Mutating a nanobody against a TOG array regulator protein

The target was TOG array regulator of axonemal microtubules protein 2-like isoform X2, from Passeriformes: MGLQAAPWRGALPGAAALMADPLLTVTSQTASGAKRREEPLRGNWQKDTATCDPQQALLKALSLLGSDDWELKEKALSSIAQLAGSHSEVLLCRLREICLAVTSEVTNLRSKVSYSAIVTLGELFAALKKDMDSVVDEVARVLLQMVWNSPEFLEKAANQTLGIMVENVTPARALAALMDRGAK

The starting binder was a nanobody, numbered here sequentially rather than by an antibody scheme: QVQLQESGGGLVQAGGSLRLSCAASGHTSSIDYTGWFRQAPGKEREFVGAIVVDFGYTSYADSVKDRFTISRDNAKNTVYLEMNNLKPEDTAVYYCAASLNVLIDPPDPGEYDYWGQGTQVTVSS

Modelled complex:
């Protein structure tokens, strides 16, 4: 019992949160692998992430977020969180697009998707730090909505991600975003 | 489609215990919340408790807090209501209900998409 909100501290960004969600955990590990033994003997080593090409993994994840299938959305969110932890540089050139797509899932009616989106934003803040400054206002507004208008387990997750935001973005930006709650 | 079937009801003496089961079939991975409700003779249907299926978070009506426990067996797609220290006022038809969505107000029966047929619990004095 008692798995209301996952802690962010000290854990590998996907692993602890993903272990609390068996679908995300299976998706992360399965996507990296055993099924791809179709490749010929060209490469003796393969990256164990979802693909050998982090840019292609990002493109696939953004496509899956557009699906009506909540399981595919959750897989996509897990993939984005994994990329934030291992290949954050590939996120930079499309950061606004990625953050808007993840943020739009925070209010998903399916609790697994909503929770995964909130956790993934925390991973993005932790990995990309001040590069997230340009999206702080939009993300904070949605997370504050969850703090005030959601069940306790989502409220706690949203509060944790806001804490990660404050610790990692430029302090003046975080303060401005939290004080500007009148924007509806 | 989701179908819900309650079982485990029956006659029990005051102070006794019963365990109800709510077995789900069909598209069970789509269920987000499962709730328990009851309707006593001549009364309105009232909330007993709910569980967020994938996270295990539970909530209870004040009248049953500390006597009733909701749990889940993921392998069997079944939610349980364990009722202890039963009282004659617990006599009712008990229904399980499921929602495909996060619920803002779990006690509101209108938020649930699917309902079981109900199982009778009778507590003799």
């Amino acid at each position: 019992m008692g798995l209301q909100a996952a802690p962010w501290r000290g854990a590998l960004p996907g692993a602890a949160a993903l272990m609390a969600d068996p679908l995300l955990t299976v998706t992360s590990q399965t996507a990296s692998g055993a099924k791809r033994r179709e490749e010929p003997l060209r490469g003796n080593w393969q990256k164990d992430t979802a693909t050998c090409d982090p840019q292609q993994a990002l493109l696939k994840a953004l496509s899956l977020l557009g699906s009506d299938d909540w399981e595919l959305k959750e897989k996509a969110l897990s993939s984005i969180a994994q990329l934030a932890g291992s290949h954050s540089e590939v996120l930079l050139c499309r950061l606004r697009e990625i953050c808007l797509a993840v943020t739009s899932e925070v209010t998903n009616l399916r609790s697994k998707v909503s929770y995964s989106a909130i956790v993934t934003l925390g991973e993005l803040f932790a990995a990309l730090k001040k590069d997230m400054d340009s999206v702080v206002d939009e993300v904070a507004r949605v997370l504050l909505q969850m703090v005030w208008n959601s069940p306790e387990f989502l409220e706690k997750a949203a509060n944790q991600t806001l804490g990660i935001m404050v610790e990692n973005v430029t302090p003046a930006r975080a303060l401005a975003a939290l004080m500007d709650r009148g924007a509806k | 489609q989701v179908q819900l079937q309650e079982s485990g009801g029956g006659l029990v003496q005051a102070g006794g215990s019963l365990r109800l089961s709510c077995a789900a079939s069909g598209h069970t991975s789509s269920i987000d919340y499962t709730g328990w409700f009851r309707q006593a003779p001549g009364k309105e249907r009232e909330f007993v408790g709910a569980i967020v299926v994938d996270f295990g978070y539970t909530s209870y009506a004040d009248s049953v807090k500390d006597r009733f426990t909701i749990s889940r067996d993921n392998a069997k797609n079944t939610v349980y209501l364990e009722m202890n220290n039963l009282k004659p006022e617990d006599t009712a038809v008990y229904y399980c209900a499921a929602s495909l969505n996060v619920l803002i107000d779990p006690p509101d029966p209108g938020e649930y998409d699917y309902w079981g047929q109900g199982t009778q619990v009778t507590v003799s004095s």

The site combined two stretches of the target. One offered the hydrophobic L109 and Y115, the basic R110 and K112, and the polar S111; the other offered P151, E152 and F153. All structures and binding changes described here were computed, not observed. Each candidate was made from the best design so far, the incumbent, and compared with it.

The first candidate changed D to A at position 32 and F to L at position 55. In CDR1, D32 had hydrogen-bonded to target S111; in CDR2, F55 had rested against target S111, K112, Y115 and F153. The predicted interaction suffered greatly. No reliable binding pose emerged, and the effects of losing the carboxylate and the ring could not be separated.

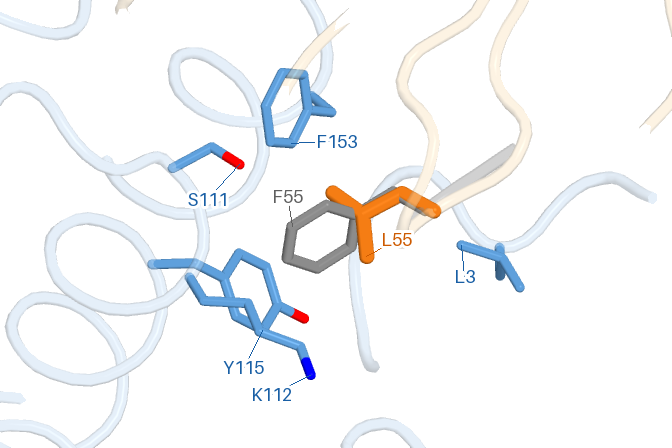
F to L at position 55 on the earlier pose, with the old side chain gray, the new one orange, and target residues including Y115 and F153 blue. In every panel, a dashed line is a polar contact in that particular model; the discussion ignores those that don't recur across predictions.

The second candidate changed S to E at position 59, a CDR2 residue without steady target contact. It was predicted to bind more tightly and became the incumbent. The pose shifted, but E59 made no steady contact either, leaving the gain unexplained.

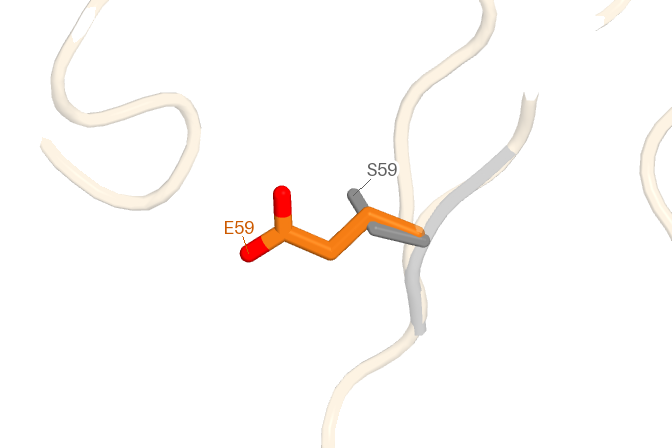
S to E at position 59, with no target residue close enough to draw.

Next came S to A at position 30 and D to E at position 54. The backbone of S30 had hydrogen-bonded to target R110, with which D54 formed a salt bridge. This binder was modelled as weaker than the incumbent. E54 paired with target K112 instead, and binder S29 and I31 lost their backbone bonds to R110. The longer acid may have displaced the binder, although it was not tested alone.

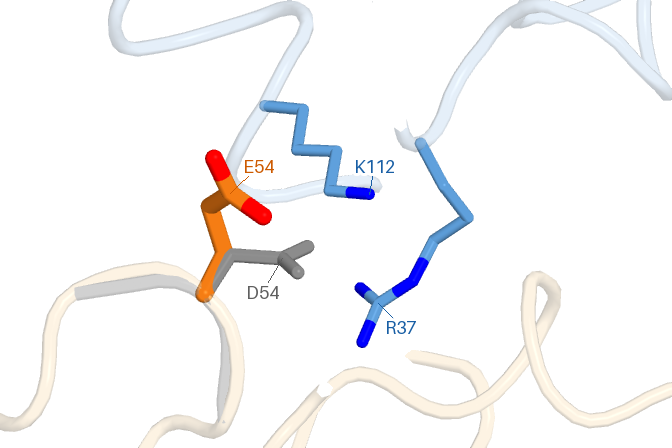
D to E at position 54, with target R37 and K112.

The fourth candidate changed P to R at position 107 and E to D at position 111, both CDR3 positions without steady target contact. The pair strengthened predicted binding and was carried forward. Neither new residue engaged the target, suggesting an indirect effect through the shifted pose. Binder S30 now hydrogen-bonded to target W70, D32 formed a salt bridge with target R110, and Y33 met target P151, while S30 and I31 gave up their backbone bonds to R110.

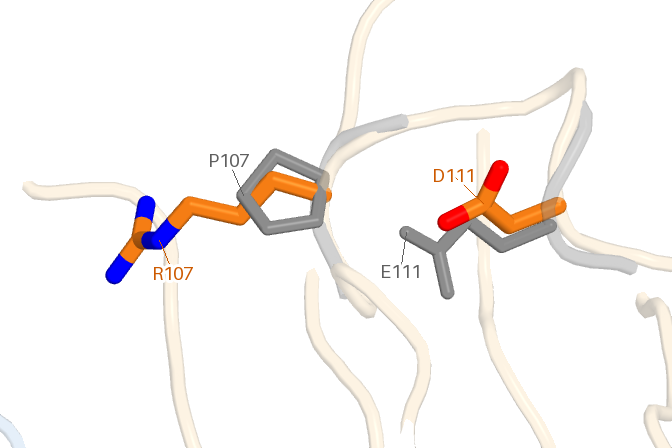
P to R at position 107 and E to D at position 111, with no target residue in drawing range.

In CDR2, F to M at position 55 was combined with Y to H at position 57. F55 had lain against the target patch around Y115, and Y57 against target P151, E152 and F153. Put simply, the binder was expected to stick far less tightly. It could not be placed with confidence, perhaps because this surface needed at least one of the original rings.

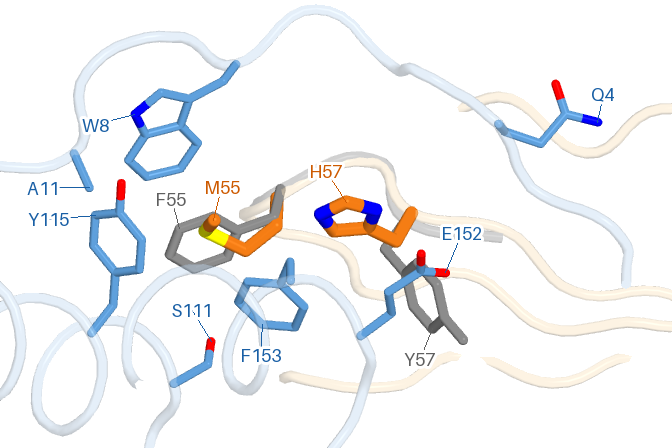
F to M at position 55 and Y to H at position 57 on the earlier pose, with target Y115, E152 and F153.

The sixth candidate changed D to Y at position 54, a salt-bridge partner of target R110, and N to V at position 101, which touched target L109. The computed verdict was a loss. V101 still touched L109 and Y54 leaned on target K112, but the neutral tyrosine could not keep the salt bridge, a plausible cost.

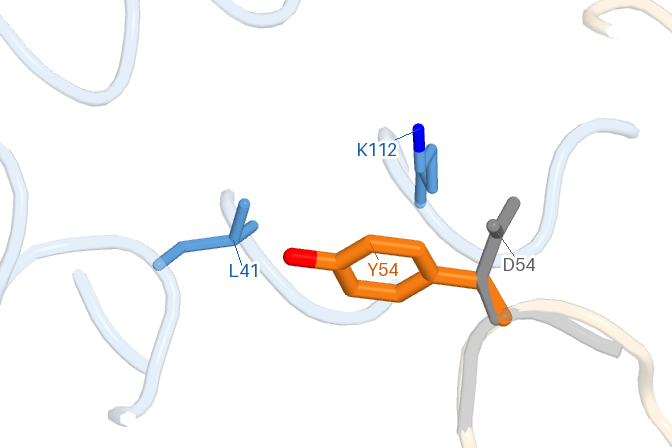
D to Y at position 54, with target L41 and K112.

The seventh changed D to E at position 32, where the aspartate had bonded to target R110 and S111. The modelled interaction suffered. E32 preserved those bonds, but the pose moved and binder S30 lost target W70. The extra methylene apparently could be accommodated only at a neighbor's expense.

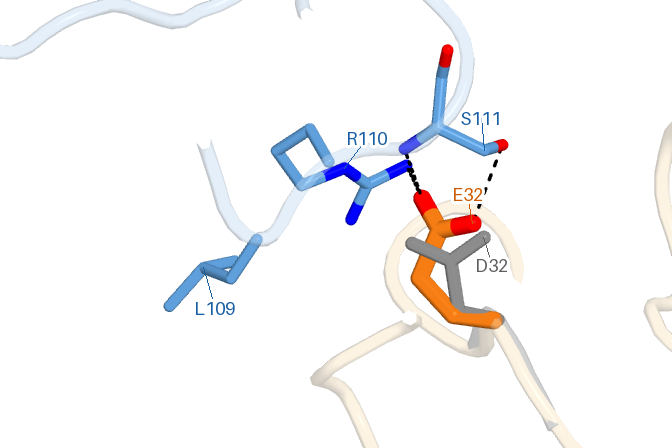
D to E at position 32, with target L109, R110 and S111.

Then F to Y at position 55 was paired with Y to L at position 57. Both old rings had touched target F153. The prediction was for much looser binding than the incumbent's. No dependable pose was found; the added hydroxyl at 55, the missing ring at 57, or both might have spoiled the fit.

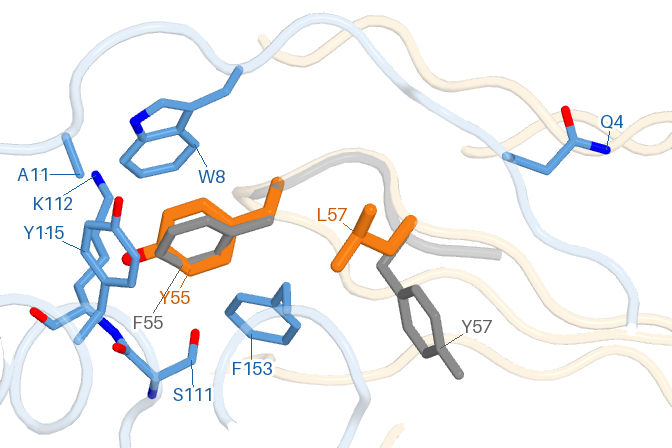
F to Y at position 55 and Y to L at position 57 on the earlier pose, with target K112, Y115 and F153.

The ninth candidate changed S to W at position 29, whose backbone had hydrogen-bonded to target R110. It was computed to be a far weaker binder. That bond survived, but binder S30 lost target W70 and Y57 lost target P151, suggesting that the bulky indole pushed the binder out of place.

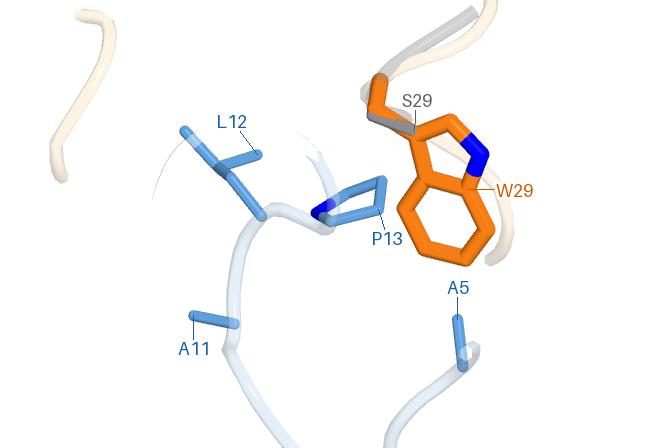
S to W at position 29, with target A5, A11, L12 and P13.

Also in CDR1, S to R at position 30 was joined to D to E at position 32. S30 had bonded to target W70, and D32 to target R110 and S111. The mutations weakened predicted binding. E32 kept the aspartate's contacts, but R30 left W70 and only grazed R110, which lost its salt bridge to binder D54. Since E32 alone had been unfavorable, the arginine's share was uncertain.

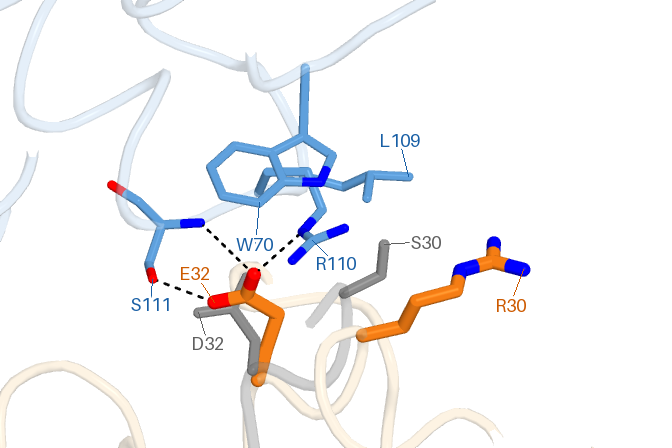
S to R at position 30 and D to E at position 32, with target W70, R110 and S111.

The eleventh candidate changed S to N at position 29 and D to N at position 32. Both had engaged target R110, through backbone and charge respectively. The binder was expected to hold much less tightly. It had no trustworthy pose, so the loss of charge beside R110 remained only a possible cause.

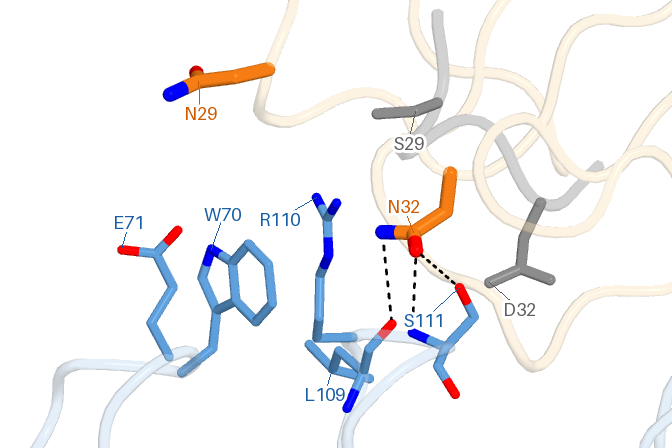
S to N at position 29 and D to N at position 32, with target W70, R110 and S111.

The twelfth changed L to V at position 100, a CDR3 residue that only brushed target L109. The predicted result was a large loss. V100 brushed L109 too, and although binder S30 lost its bond to target W70, the contacts hardly explained so large an effect.

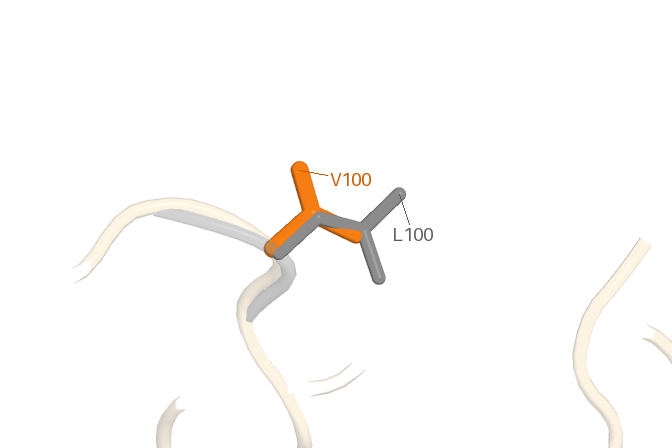
L to V at position 100, with no target residue near enough to show.

The next candidate changed D to G at position 32 and F to L at position 55. D32 had bonded to target R110 and S111, and F55 had covered the adjoining patch. The computed interaction suffered severely. L55 kept the ring's partners, whereas G32 had no steady contact, and the shifted pose brought binder E59 near the like-charged target E152. Lost polar bonds probably contributed, though neither mutation was isolated.

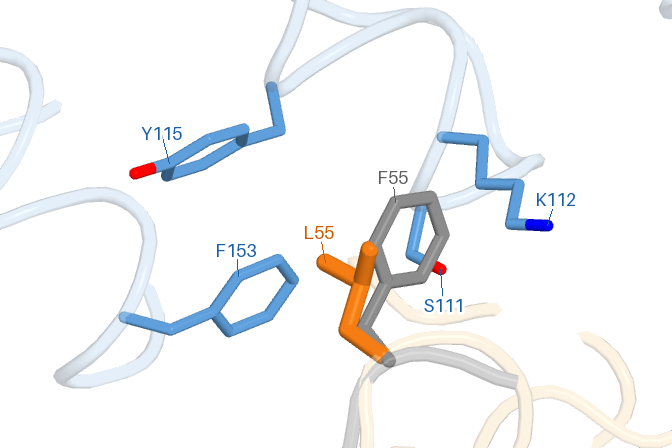
F to L at position 55, with target S111, K112, Y115 and F153.

The fourteenth changed D to K at position 54, which had paired with target R110, and L to V at position 103, which had touched target L109 and S150. Binding was predicted to be far looser. No convincing pose remained. Lysine may have been repelled by target R110 and K112, and valine may have lacked leucine's reach.

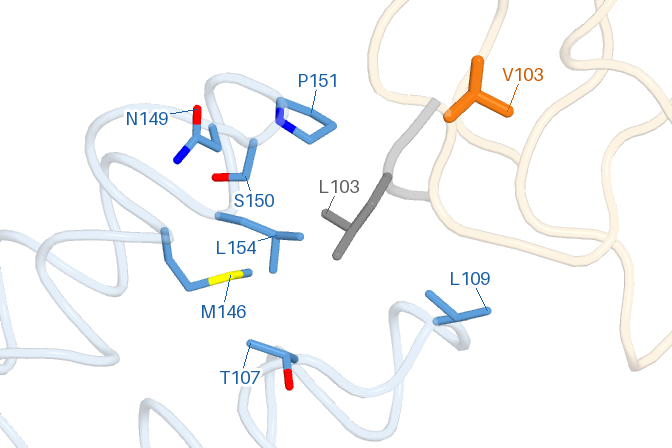
L to V at position 103 on the earlier pose, with target L109, S150 and L154.

Another candidate changed L to E at position 103, replacing the same leucine beside target L109 and S150. It was modelled as a much weaker binder. E103 retained only L109, and binder S30 lost target W70. A carboxylate was probably a poor partner for the hydrophobic L109.

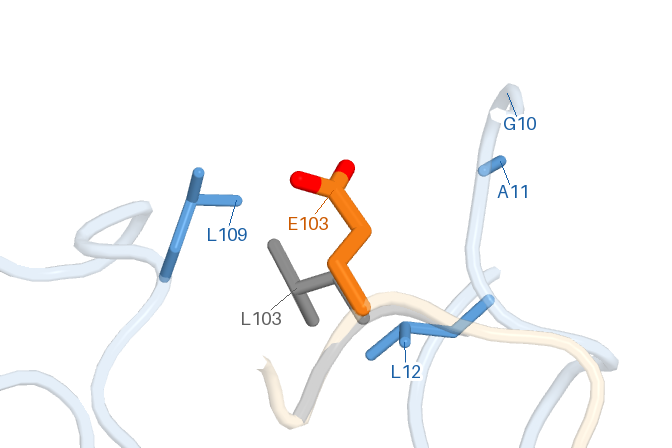
L to E at position 103, with target A11, L12 and L109.

The sixteenth candidate changed Y to W at position 33, which had rested on target P151, and D to R at position 108, which had no steady contact. The pair strengthened predicted binding and was kept. The pose shifted, with W33 still on P151 and R108 still unengaged. A broader ring may have covered the proline better, but either mutation could have been responsible.

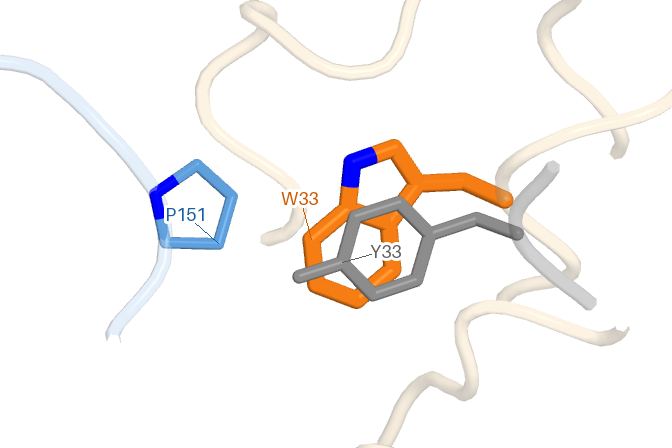
Y to W at position 33, with target P151.

This candidate was the best overall, with predicted binding far better than the starting design's. It carried the new residues W33, E59, R107, R108 and D111: QVQLQESGGGLVQAGGSLRLSCAASGHTSSIDWTGWFRQAPGKEREFVGAIVVDFGYTEYADSVKDRFTISRDNAKNTVYLEMNNLKPEDTAVYYCAASLNVLIDPRRPGDYDYWGQGTQVTVSS

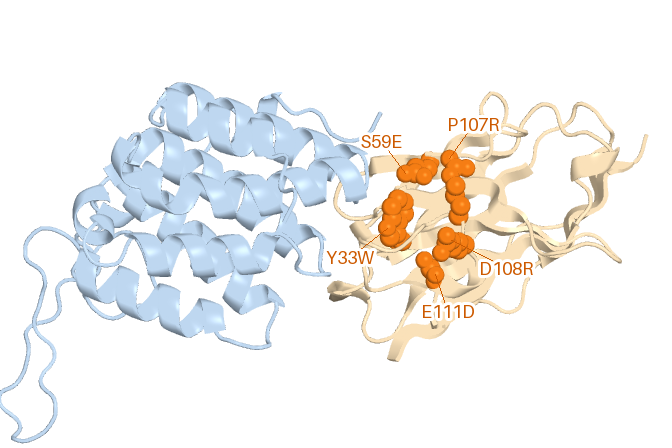
The final complex, with the target pale blue, the binder pale orange and the mutated side chains as orange spheres.

For this target, the predictions favored short acids at binder positions 32 and 54, facing target R110, and small serines at 29 and 30. The bond from S30 to target W70 disappeared in many poorer candidates. They also favored aromatic W33, F55 and Y57 across target P151, Y115 and F153, although none was varied alone. In CDR3, they favored keeping L100 and L103 near target L109, flanking the unmutated V102 and its backbone bond to that residue. The changes to avoid were lengthening or removing the acids, adding bulk at 29, replacing the CDR2 rings, shortening L100 and placing an acid at 103.